# Side-chain replacements in a minibinder against a Sulfuricurvum diguanylate cyclase

The target was a diguanylate cyclase from an unclassified Sulfuricurvum.

Target sequence: MRHVVVFTDITKLNQLATQDVLTQVANRFKFDQVLEHSIALSQRYGRPLSIMIIDVDHFKAVNDTYGHLIGDEVLKKLAKILSDGIRKSDVIARWGGEEFVVLLPDSELTSAVKLAETLRAKVAESDFTPAKNMTCSIGVVRWNDGDTPDQLLKRVDEKLYTAKESGRNRVIS

Starting binder: SKEELIKKYFKILLARGKYLIKLMKEGDPPRPHRTEEEKEKEKETQLKNFLAYAKEFIKFVKQ

The structures and binding effects described here may be plausible, but all were computed and none measured.

## The two binder helices

The first step, T45V in binder helix 2, ranked higher than the start. Threonine had made no steady contact, whereas valine packed against target R94. Exchanging a hydroxyl for a methyl probably suited the aliphatic part of that arginine, although contacts also shifted along binder helix 1. This design became the running best.

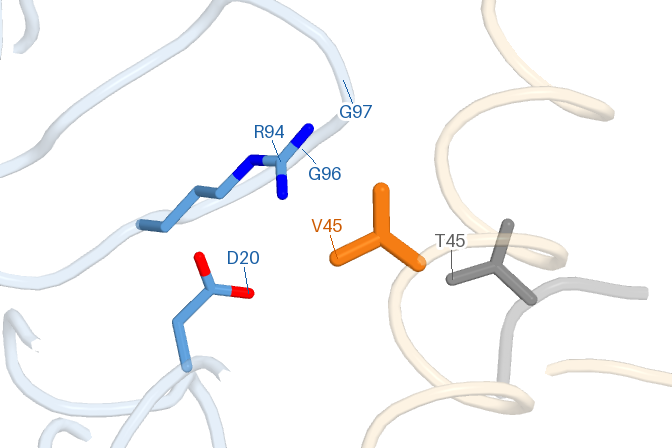
Binder T45V near target D20, R94, G96 and G97, with the old side chain in gray, the new one in orange and target residues in blue. Only one of the repeated predictions is pictured each time, with dashes for its possible hydrogen bonds; the text counts only contacts that most of the models share.

The second step combined Y9E in helix 1 with E38M in helix 2, and predicted affinity was lower. Y9 had lain against target I10, L13 and N14, hydrogen bonding to N14; glutamate kept only I10 and L13. M38 removed a like-charge approach to target E98 but only grazed target E99 and K164. A charge beside hydrophobic residues may have been costly, but the two effects could not be separated, and both replacements were dropped.

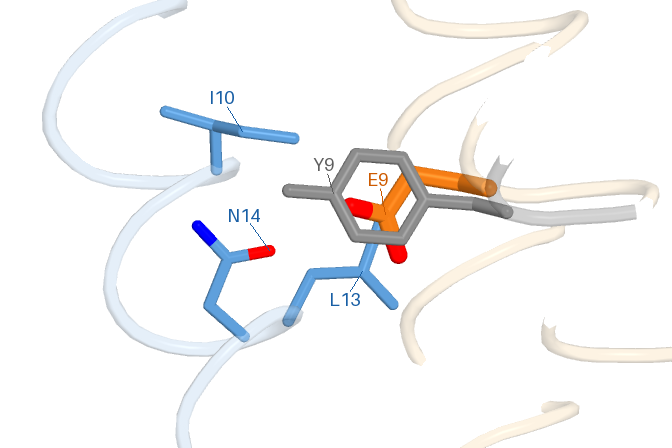
Binder Y9E beside target I10, L13 and N14.

With Y9G alone, the binder was predicted to bind more weakly. Glycine made no lasting contact with the target, so the ring's packing and the hydrogen bond both disappeared. Glycine also tends to destabilize helices, which may have added to the loss.

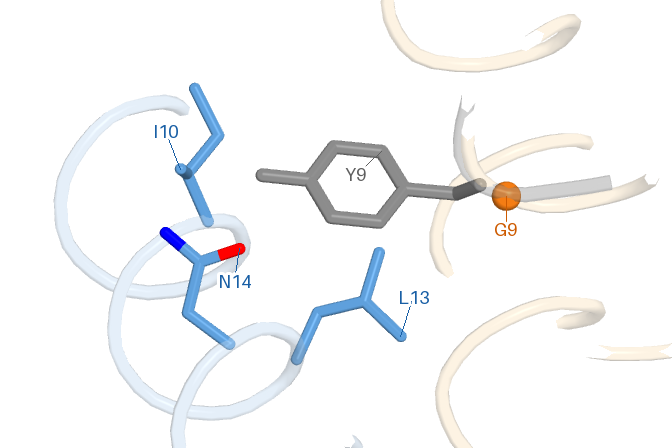
Binder Y9G with target I10, L13 and N14.

Y9H ranked about level with the running best. Histidine no longer reached target I10, but it kept L13, N14 and the hydrogen bond to N14. A smaller ring was apparently enough here, though with nothing gained, tyrosine stayed.

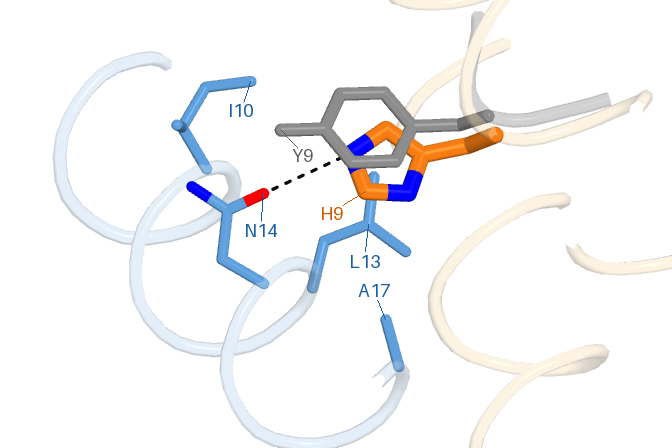
Binder Y9H near target I10, L13, N14 and A17.

Next came R34D in the binder loop with N49S in helix 2, and the pair ranked far lower. R34 had formed a salt bridge with target E99, and aspartate put a like charge there instead. N49 had packed against target D20 and hydrogen bonded to both D20 and the V21 backbone, while the shorter serine held none of this. Binder V45 also lost target R94. Either replacement could plausibly have done the damage, and neither was kept.

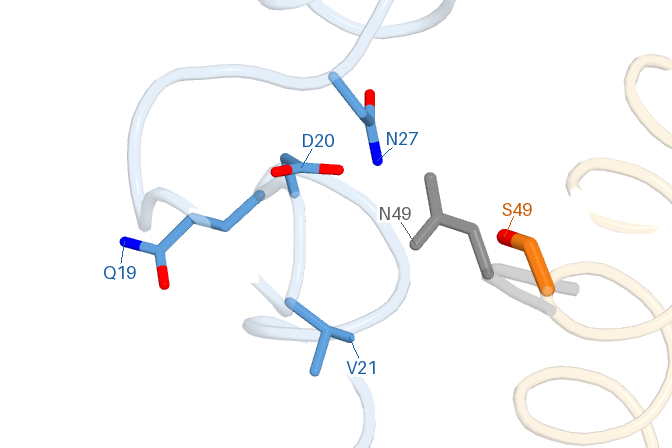
Binder N49S facing target Q19, D20, V21 and N27.

Y53F, in helix 2, left predicted affinity essentially unchanged. Phenylalanine rested on target L13, L16 and A17 just as tyrosine had, suggesting that this hydrophobic patch had little use for the hydroxyl. Polar contacts appeared from binder H33 to target E158 and from binder E38 to target K164, without evident benefit. The running best remained the T45V design.

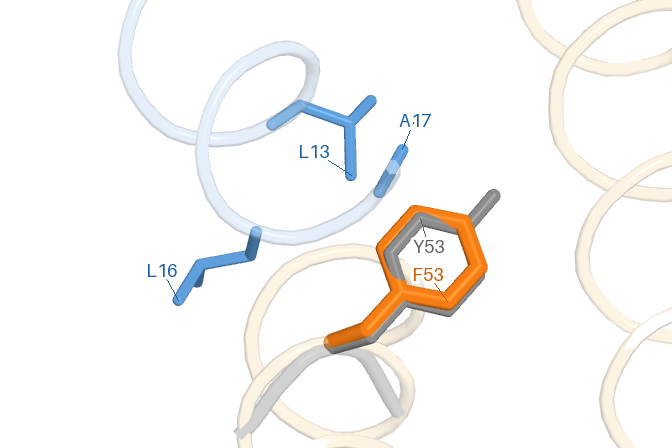
Binder Y53F against target L13, L16 and A17.

Pairing I12M in helix 1 with A52Y in helix 2 lowered predicted affinity. M12 packed against target A17, which isoleucine had only brushed. Y52 traded alanine's contact with target L16 for one with V21, and binder E56 lost target L13. The bulky ring may have disturbed the seating of helix 2, but neither replacement was tested alone, and both were discarded.

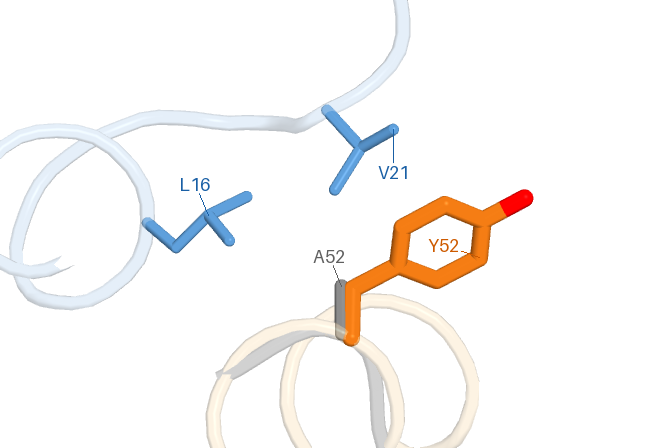
Binder A52Y with target L16 and V21.

## Around target F29 and R94

R16Y in helix 1, made together with Y53F, was predicted to bind more tightly. R16 had hydrogen bonded to the backbone of target L16 and A17 and leaned on target F29. Tyrosine gave up those bonds and kept F29, while F53 held the same contacts as Y53. Binder Y19 and F60 also picked up target D32 and D9, respectively.

Because Y53F alone had been neutral, the gain most likely came from Y16, perhaps because an aromatic ring was a better partner for F29 than a flexible, charged chain. Both replacements entered the running best.

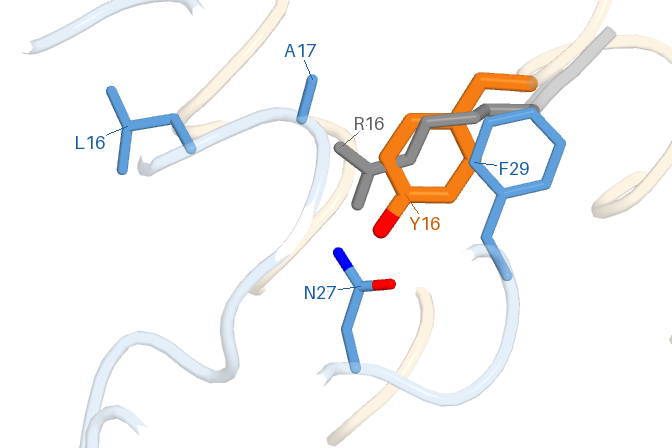
Binder R16Y near target L16, A17, N27 and F29.

Back in helix 2, V45H ranked lower. Histidine still packed against target R94, but binder E42 lost target G96 and binder K48 lost target V21. A new salt bridge from binder E42 to target R28 evidently did not compensate. Taken with the original threonine, this suggested a site suited to a compact, nonpolar side chain, and valine was retained.

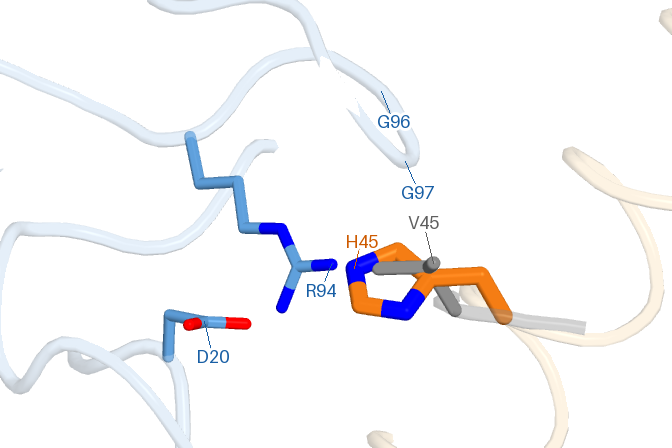
Binder V45H among target D20, R94, G96 and G97.

Predicted affinity hardly moved with Y19L in helix 1. Tyrosine had packed against target R28, F29 and D32 and hydrogen bonded to R28 and D32. Leucine kept only the packing on R28 and F29, while binder I12 and A15 came into contact with F29. Either the hydrogen bonds were worth little or the extra packing offset their loss. The replacement was not adopted.

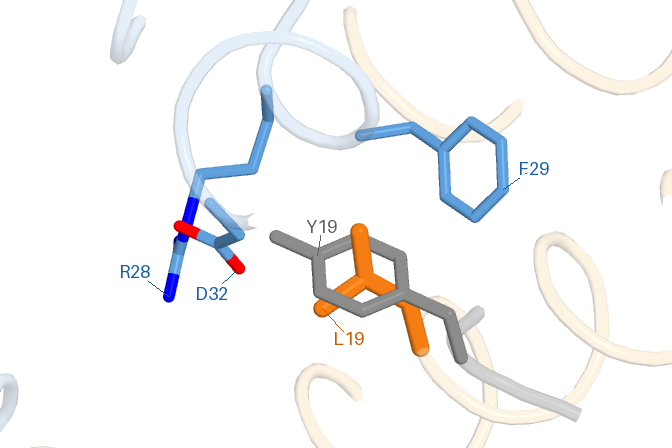
Binder Y19L against target R28, F29 and D32.

## The binder loop and helix 1

P30Y, in the loop, raised predicted affinity. Proline had no persistent contact with the target, but tyrosine reached target L153 and K154. A leucine and the aliphatic stem of a lysine make a good bed for a ring, so the added buried surface was a likely explanation. Binder E42 also gained a salt bridge to target R28 and shed a like-charge approach to target E99. Y30 was carried forward in the running best.

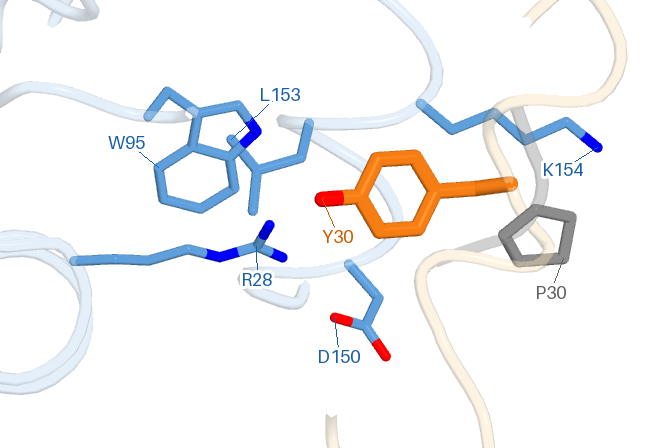
Binder P30Y near target R28, W95, D150, L153 and K154.

Nearby in the loop, D28T ranked about the same. The binder's aspartate had formed a salt bridge with target R28, which threonine scarcely reached, while binder Y30 added a contact with target D150. The bridge seemed dispensable, as ion pairs that compete with water often are, but aspartate stayed.

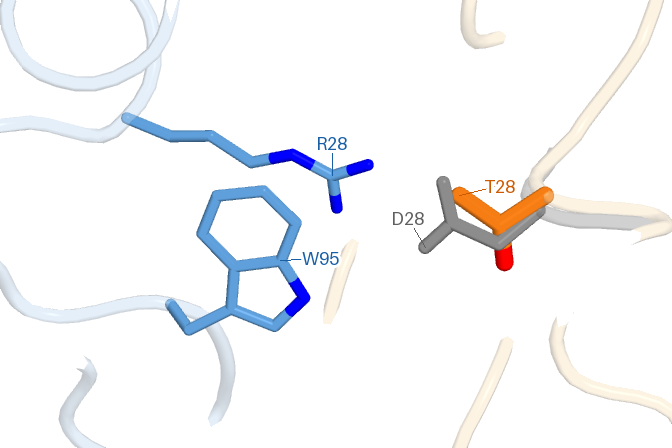
Binder D28T beside target R28 and W95.

The next step joined Y9F in helix 1 to E37Q in helix 2, with no appreciable change in predicted affinity. F9 kept the packing against target I10, L13 and N14 without the hydrogen bond. Q37 lost glutamate's salt bridge to target K60 and nearly all contact with it. Unless the effects cancelled, neither polar interaction counted for much. Together with histidine and glycine, this pointed to the ring as the useful feature at position 9. The running best was unchanged.

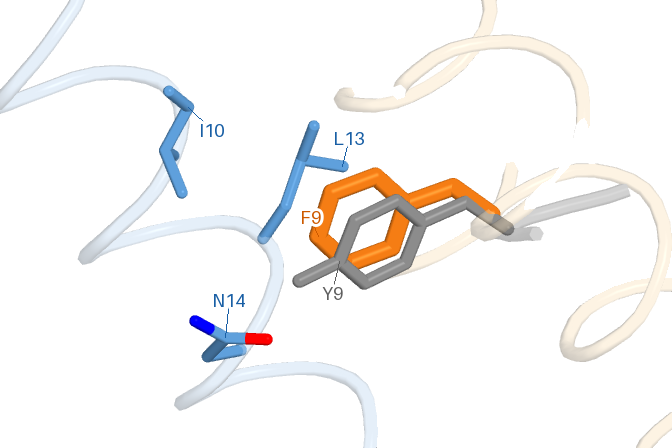
Binder Y9F against target I10, L13 and N14.

D28Q was predicted to bind about as tightly as the running best. In place of the salt bridge, glutamine packed against target R28 and hydrogen bonded to it and to target W95. Binder Y30 also gained contacts with target R28 and D150. The richer network brought no advantage, and the contacts did not reveal why. It was not kept.

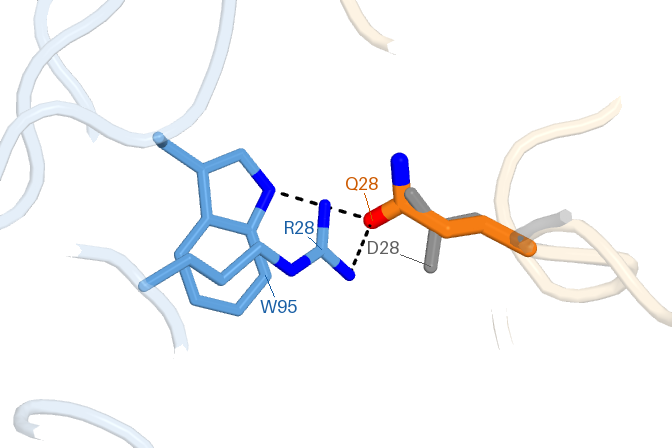
Binder D28Q with target R28 and W95.

With Y16N in helix 1, the design ranked lower. Asparagine still touched target F29, and binder A15 now did too, but binder Q46 lost its hydrogen bond to the backbone of target W95. Arginine, tyrosine and asparagine had all reached F29, so the kind of contact seemed to matter, with a broad aromatic face serving better than either polar alternative. Y16 stayed.

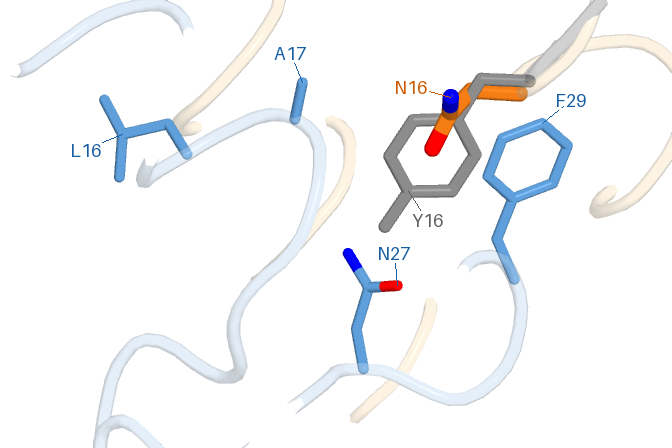
Binder Y16N near target L16, A17, N27 and F29.

L23Y, further along helix 1, made no real difference to the ranking. Tyrosine packed against target R28 as leucine had, while binder E42 lost its salt bridge to R28 and approached the like-charged target E99. The larger side chain found no new partner, and leucine was retained.

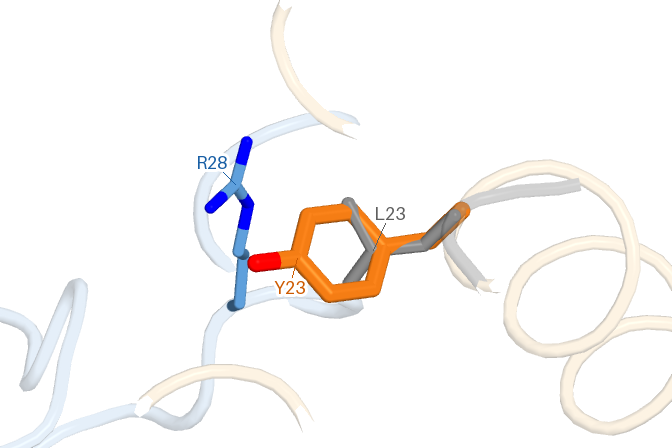
Binder L23Y beside target R28.

## The whole interface

The best design overall was the one reached with P30Y. It carried T45V, R16Y, Y53F and P30Y, ranked far higher than the start, and had a confidently predicted interface.

Final binder: SKEELIKKYFKILLAYGKYLIKLMKEGDPYRPHRTEEEKEKEKEVQLKNFLAFAKEFIKFVKQ

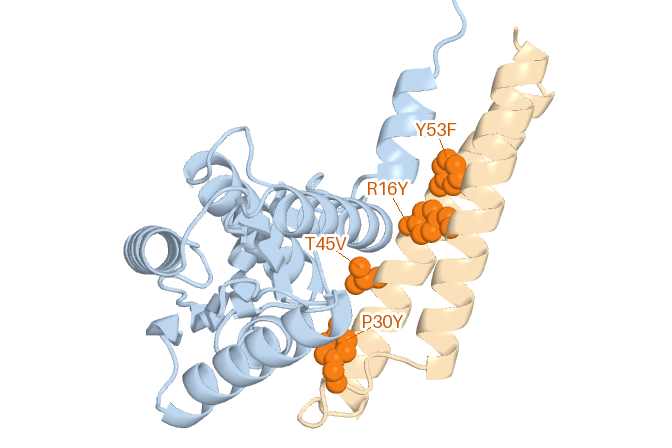
The final complex, with the target in pale blue, the binder in pale orange and the side chains that differ from the start as orange spheres.

Against this target, the predictions favored well-fitted nonpolar packing: an aromatic at binder position 16 against target F29, a tyrosine at 30 on target L153 and K154, and a compact valine at 45 against target R94. The target helix bearing I10 to A17 was covered by binder Y9, F53, E56 and F60. Position 9 accepted tyrosine, histidine or phenylalanine, and 53 either tyrosine or phenylalanine.

Around target R28 the predictions were permissive, with leucine or tyrosine serving at binder 19 and 23, and aspartate, threonine or glutamine at 28. The final model also had binder N49 hydrogen bonded to target D20 and V21, and binder R31 bridged to target E99 and D157, though neither was tested in isolation.

The predictions disfavored glycine at binder position 9, asparagine at 16 and histidine at 45. On the less certain evidence of paired replacements, they also argued against glutamate at 9, enlarging 12 and 52 together, and above all an acid at 34, near target E99, combined with a shortened side chain at 49.